# Mutating a minibinder against a Rhizobium Rap1a domain protein

The target is a Rap1a immunity protein domain-containing protein from Rhizobium, and the sequence used here may represent a single domain of it.

Target sequence: MRVAGLVLTCLAMMTTTASAARADGMTVADFLAESHVNPKFLAAIGGAADGVRTMNVYLEVTRKQQKSFCIPPDLGLVPEQTREIAERYLRTHPDDAAKPSGLYALVVIYAYADAFPCRQARHRSERP

The binder is a 63-residue miniprotein with three helices.

Starting sequence: MFTLKELEELFDYFKKNPDNIEAILIIASLYGEFRELFEDDDSEEAKELKKKFKDFFDKVFND

The site on the target is mostly helical. One stretch runs from the small residues A44, G47, A48 and G51 to the larger M55, Y58 and L59, and another runs from S101 to Y110. The starting binder lays its second helix across this surface, with its third helix beside target M55 and Y58.

All structures here are computed, so every effect on binding is a prediction rather than a measurement. Each mutant is built from, and compared with, the best design so far, called the working design.

## Mutant 1: E to K at position 22

Binder E22, in the second helix, touches target V3 and hydrogen-bonds to target Y110. Reversing its charge is predicted to destabilize the complex, and the starting design stays. K22 keeps the hydrogen bond but leaves V3. Elsewhere, the binder's N-terminus gains contacts while its V60 loses target M55, so the cost may lie partly away from the mutation.

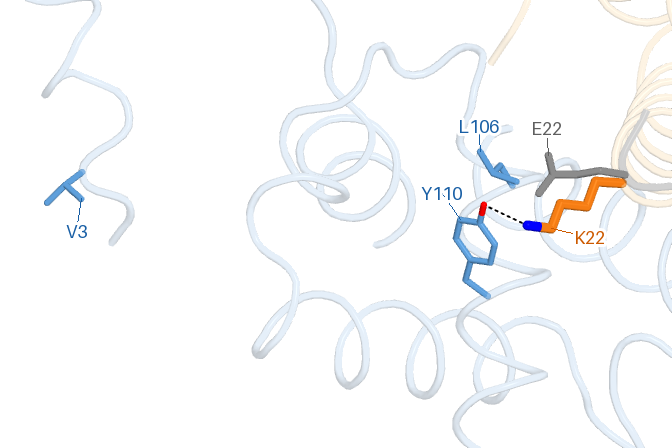
E to K at position 22 beside target V3, L106 and Y110, with the old side chain gray, the new one orange and target residues blue. In every panel, a dashed line is a polar contact in that particular model; the text goes by what most predictions agree on, which may be fewer bonds.

## Mutant 2: L to F at position 10, E to A at 22, I to V at 24

Binder L10 has no steady target contact, E22 bonds to target Y110, and I24 rests against target M55 and L59. Together the mutations are predicted to destabilize the complex greatly, and all are dropped. The mutant cannot be placed reliably on the target. Shortening two interface side chains may remove useful surface, but no single mutation can be blamed.

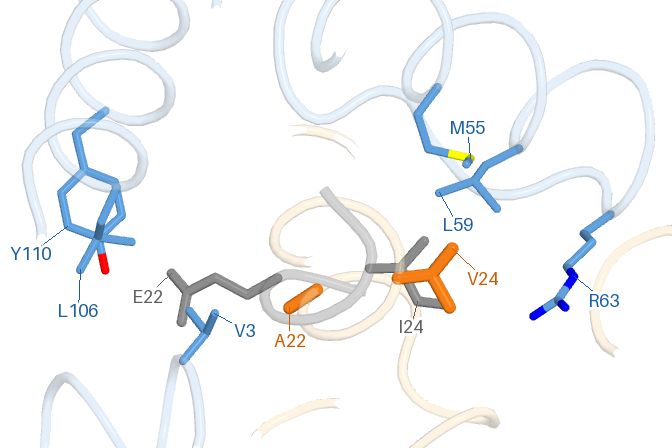
E to A at position 22 and I to V at 24, laid onto the earlier pose near target M55, L59 and Y110.

## Mutant 3: S to P at position 29

Binder S29 sits midway along the second helix, against target A48. Proline is predicted to destabilize the complex severely and is discarded. No dependable binding arrangement emerges. Proline lacks the backbone NH needed for helical hydrogen bonding, so it probably distorts the main contact helix.

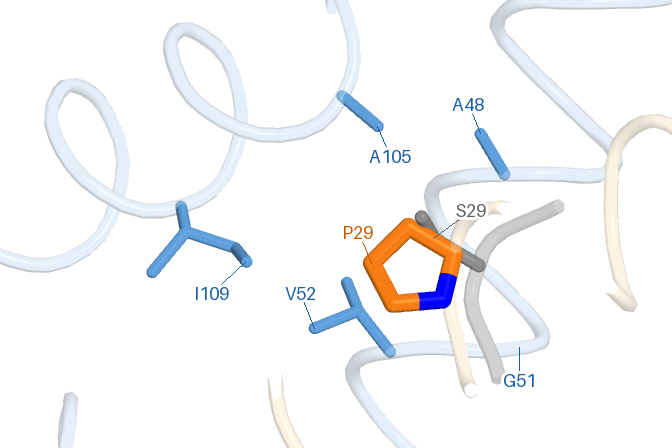
S to P at position 29, laid onto the earlier pose near target A48, G51 and A105.

## Mutant 4: S to A at position 29

The same serine facing target A48 now becomes alanine. This is predicted to stabilize the complex, and the mutant becomes the working design. A29 still meets A48, and binder D63 gains a salt bridge to target R63. Alanine favors helices and has no hydroxyl to bury, which likely suits this close, nonpolar spot.

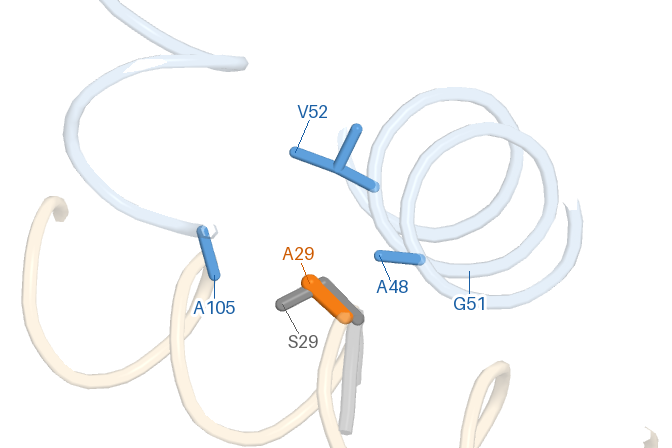
S to A at position 29, with target A48, G51, V52 and A105.

## Mutant 5: E to K at position 22

In the design carrying A29, binder E22 still hydrogen-bonds to target Y110. Lysine is again predicted to destabilize the complex and is not kept. The bond survives, so the local contacts do not explain the result, although binder V60 once more separates from target M55.

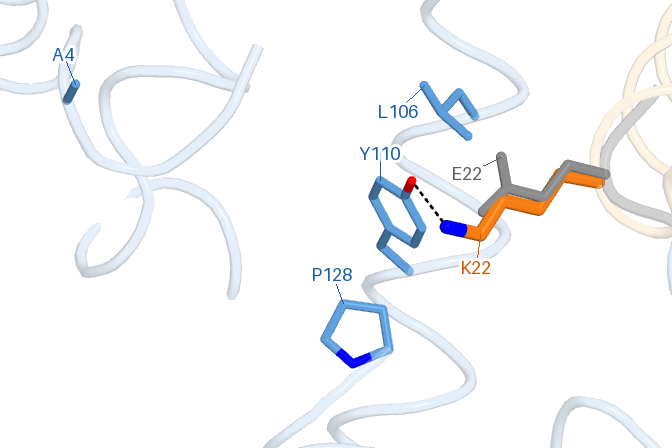
E to K at position 22, with target A4, L106, Y110 and P128.

## Mutant 6: E to D at position 22, E to Y at 33

Binder E22 bonds to target Y110, while binder E33 touches target A44 and hydrogen-bonds to target Y104. A large destabilization is predicted, leaving the working design unchanged. The binder shifts, and its D22 only grazes target S68 and I109. Y33 stays against A44 and Y104 without the hydrogen bond. The shorter reach of aspartate, the bulk of tyrosine or both could be responsible.

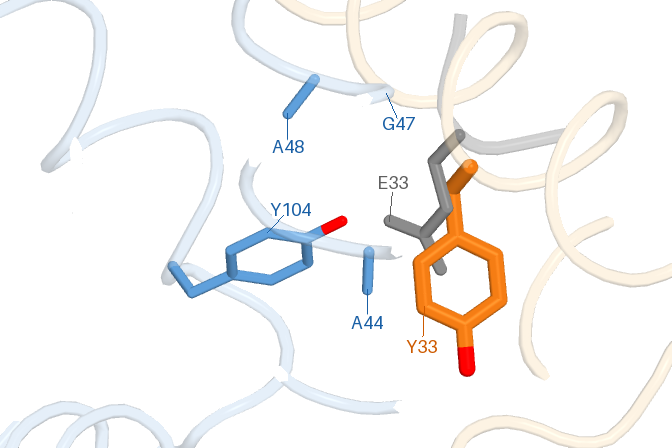
E to Y at position 33, with target A44, G47, A48 and Y104.

## Mutant 7: G to L at position 32

Binder G32 lies in faint contact with target G47, A48 and G51. Leucine is predicted to destabilize the complex strongly, so glycine stays. The mutant has no convincing bound position. Small residues let helices approach closely, and there is probably no room for leucine between these.

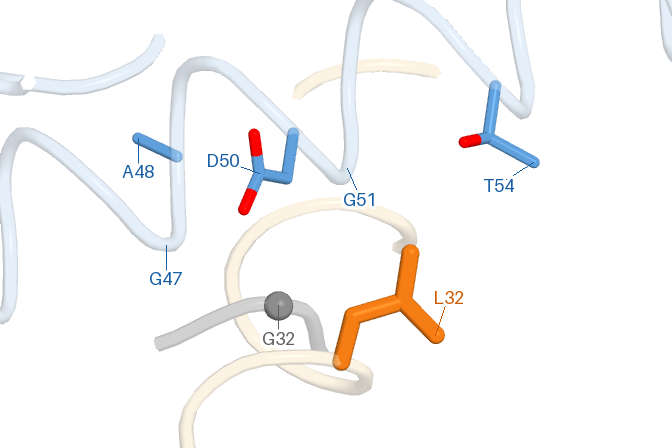
G to L at position 32, with target G47, A48, D50, G51 and T54.

## Mutant 8: E to I at position 33

Binder E33 contacts target A44 and hydrogen-bonds to target Y104. Isoleucine is predicted to stabilize the complex and joins A29 in the working design. The binder shifts, bringing I33 against target A48 and binder F2 against target F31, S101 and G102. Binder L25 loses target V52, and the salt bridge to target R63 disappears. A compact hydrophobic side chain may fit this alanine-rich surface well enough to outweigh the lost polar bonds.

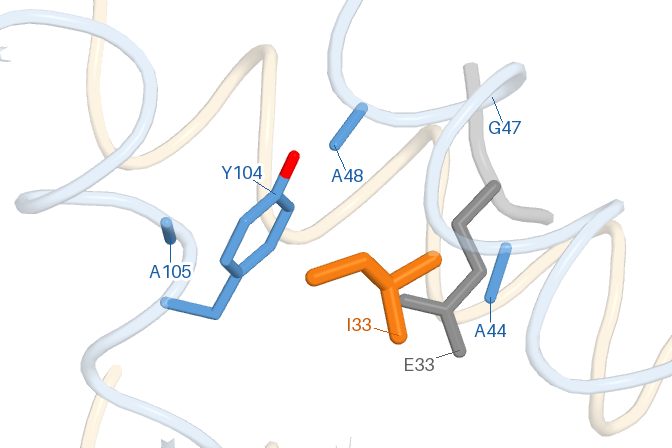
E to I at position 33, with target A44, A48, Y104 and A105.

## Mutant 9: F to Y at position 61

Binder F61, in the third helix, lies against target M55 and Y58 and makes a backbone hydrogen bond to Y58. The added hydroxyl is predicted to destabilize the complex, and the mutant is set aside. Y61 still touches Y58 but loses M55 and the hydrogen bond. At the other end of the interface, binder E6 loses its bond to the backbone of target G102. New contacts form elsewhere but apparently do not compensate.

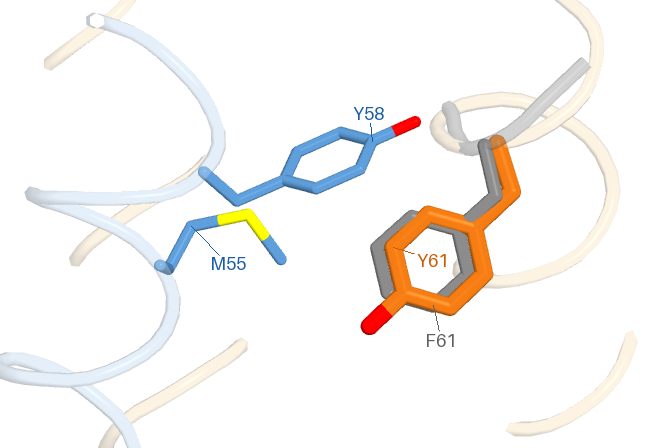
F to Y at position 61, with target M55 and Y58.

## Mutant 10: F to S at position 2, L to F at 25

Binder F2 touches target F31, S101 and G102, and binder L25 nestles among target M55, N56, L59 and I109. The pair is predicted to destabilize the complex greatly and is rejected. F25 reaches additional target residues, but S2 leaves its patch. The binder shifts, and its first helix loses target G102 and L103. Either mutation might unseat it, and broader contact at one position need not help the whole.

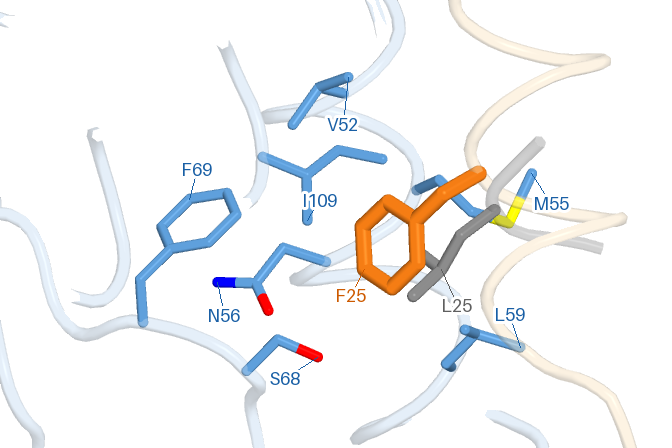
L to F at position 25, with the old binder laid onto the new pose, near target V52, M55, N56, L59 and I109.

## Mutant 11: F to L at position 2

Here binder F2, beside target F31, S101 and G102, changes alone. Predicted stability is essentially unchanged, and the working design keeps F2. Of those partners, L2 retains only G102, while binder I33 gains target A105 and binder E39 forms a salt bridge with target K40. Gains and losses may roughly cancel.

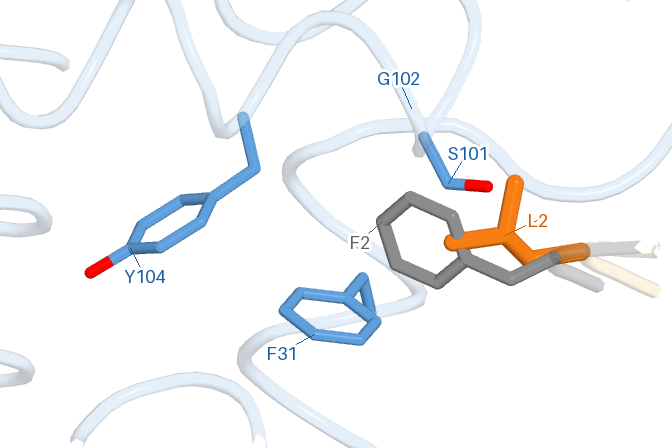
F to L at position 2, with target F31, S101, G102 and Y104.

## Mutant 12: L to I at position 25, I to K at 26, L to A at 30

Binder L25 sits in the patch around target M55, I26 meets target L106 and I109, and L30 meets target A105. The prediction is a much less stable complex, so none of these mutations is carried forward. The mutant's placement is uncertain. Reshaping, charging and trimming the hydrophobic face all at once probably spoils its fit, though the effects cannot be separated.

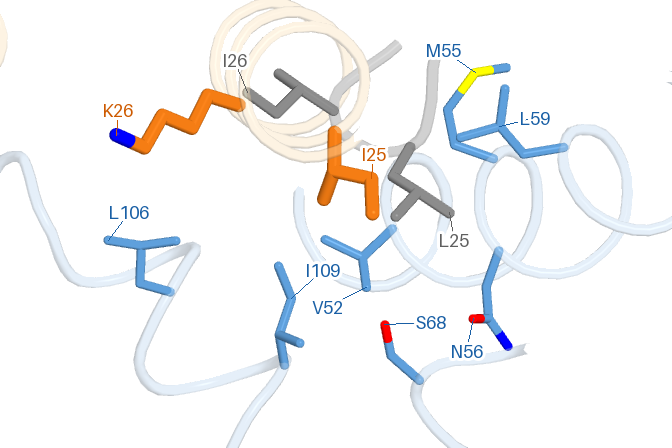
L to I at position 25 and I to K at 26, with target M55, N56, L59, L106 and I109.

## Mutant 13: E to K at position 22

With both A29 and I33 present, binder E22 remains hydrogen-bonded to target Y110. This time lysine is predicted to destabilize the complex sharply, and glutamate stays. K22 touches Y110 without bonding to it, binder L37 loses target F41, and binder V60 loses target M55. These combined losses may account for the larger penalty.

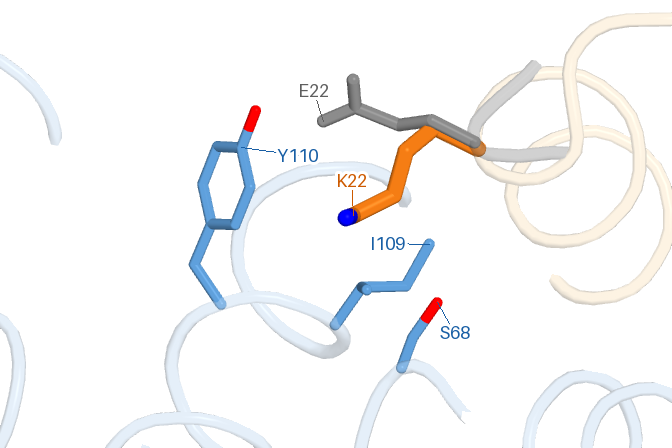
E to K at position 22, with target S68, I109 and Y110.

## Mutant 14: I to K at position 21, E to K at 22, F to Y at 61

Binder I21 touches target L59 and Q65, E22 bonds to target Y110, and F61 lies against target M55 and Y58. The combination is predicted to stabilize the complex, and all three mutations enter the working design.

K21 keeps Q65 and hydrogen-bonds to the backbone of target Q66. K22 and Y61 preserve their predecessors' contacts, including the hydrogen bonds, and binder D63 regains its salt bridge to target R63. Since K22 and Y61 are each unfavorable alone in this same background, K21 plausibly changes how they sit by tethering the target loop. Its effect alone is untested.

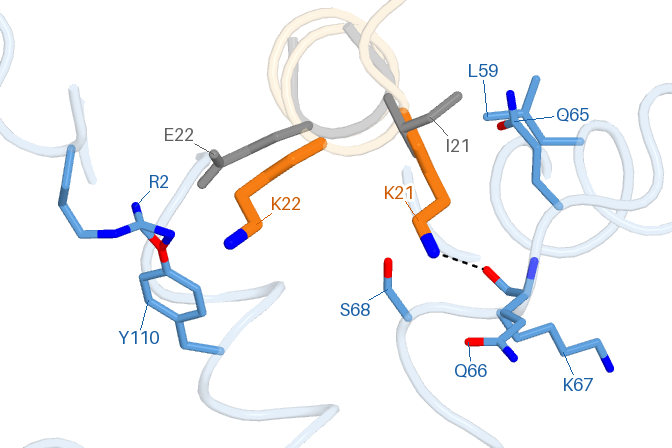
I to K at position 21 and E to K at 22, with target L59, Q65, Q66 and Y110.

## Mutant 15: L to H at position 10

Binder L10, in the first helix, now rests on target G102 and L103. Histidine leaves predicted stability about the same and is not adopted. H10 keeps both partners, which suggests that this position tolerates some polarity.

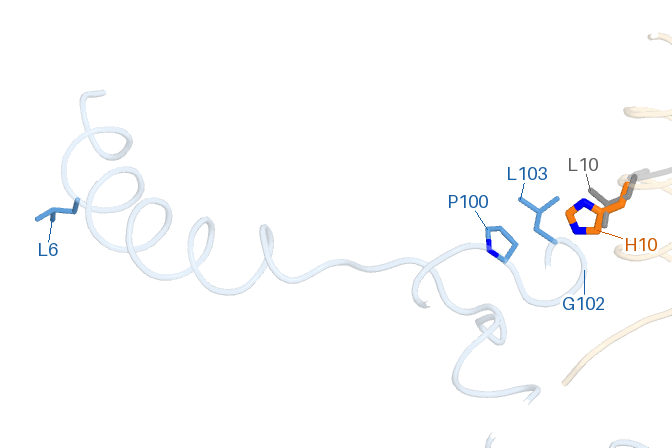
L to H at position 10, with target L6, P100, G102 and L103.

## Mutant 16: F to L at position 2, D to S at 63

Binder F2 contacts target F31, S101 and G102, and binder D63 pairs with target R63. Changing both is predicted to stabilize the complex, and both mutations are kept. L2 touches only F31, and S63 merely brushes R63, so the contacts do not explain the gain. L2 alone is neutral in an earlier background, which is not enough to credit S63 here.

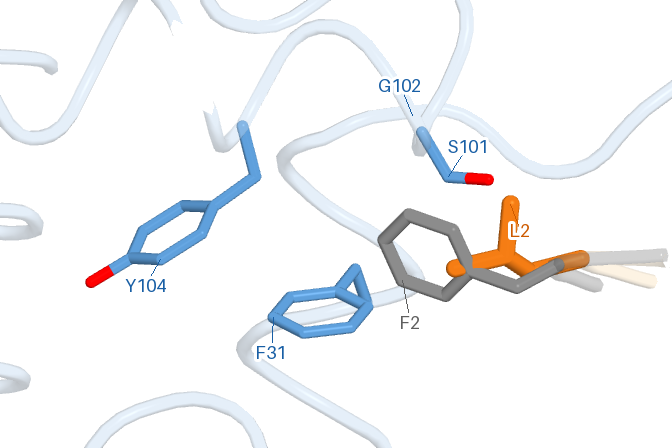
F to L at position 2, with target F31, S101, G102 and Y104.

## The resulting design

Mutant 16 is the best design overall, with a confidently modeled interface and a complex predicted to be far more stable than the starting one. Its new residues are L2, K21, K22, A29, I33, Y61 and S63.

Final sequence: MLTLKELEELFDYFKKNPDNKKAILIIAALYGIFRELFEDDDSEEAKELKKKFKDFFDKVYNS

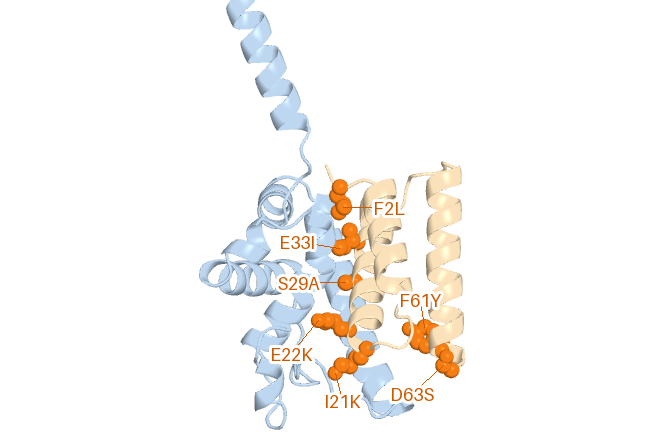
The whole final complex, with the target pale blue, the binder pale orange and side chains that differ from the start as orange spheres.

## What this target wants from a binder

The predictions favor a central helix with a hydrophobic face matched in size to the target surface. Binder I24, L25, I26 and L30 cover target M55, L59, A105, L106 and I109. Opposite target G47, A48 and G51, the binder does best with small residues, alanine at 29 and glycine at 32, followed by a compact hydrophobic isoleucine at 33.

Around that core, binder F57, V60 and an aromatic residue at 61 gather on target M55, while the first helix contacts target G102 and L103. The edges are more permissive: binder position 2 accepts leucine or phenylalanine, position 10 accepts leucine or histidine, and the salt bridge from position 63 appears dispensable. Lysine at 21, reaching the backbone of target Q66, is favored together with binder K22 and Y61.

The predictions argue against proline in the central helix, bulk at position 32, and combinations that trim or charge the hydrophobic face. They also disfavor K22 or Y61 introduced alone, so these residues are best carried with K21 as a set.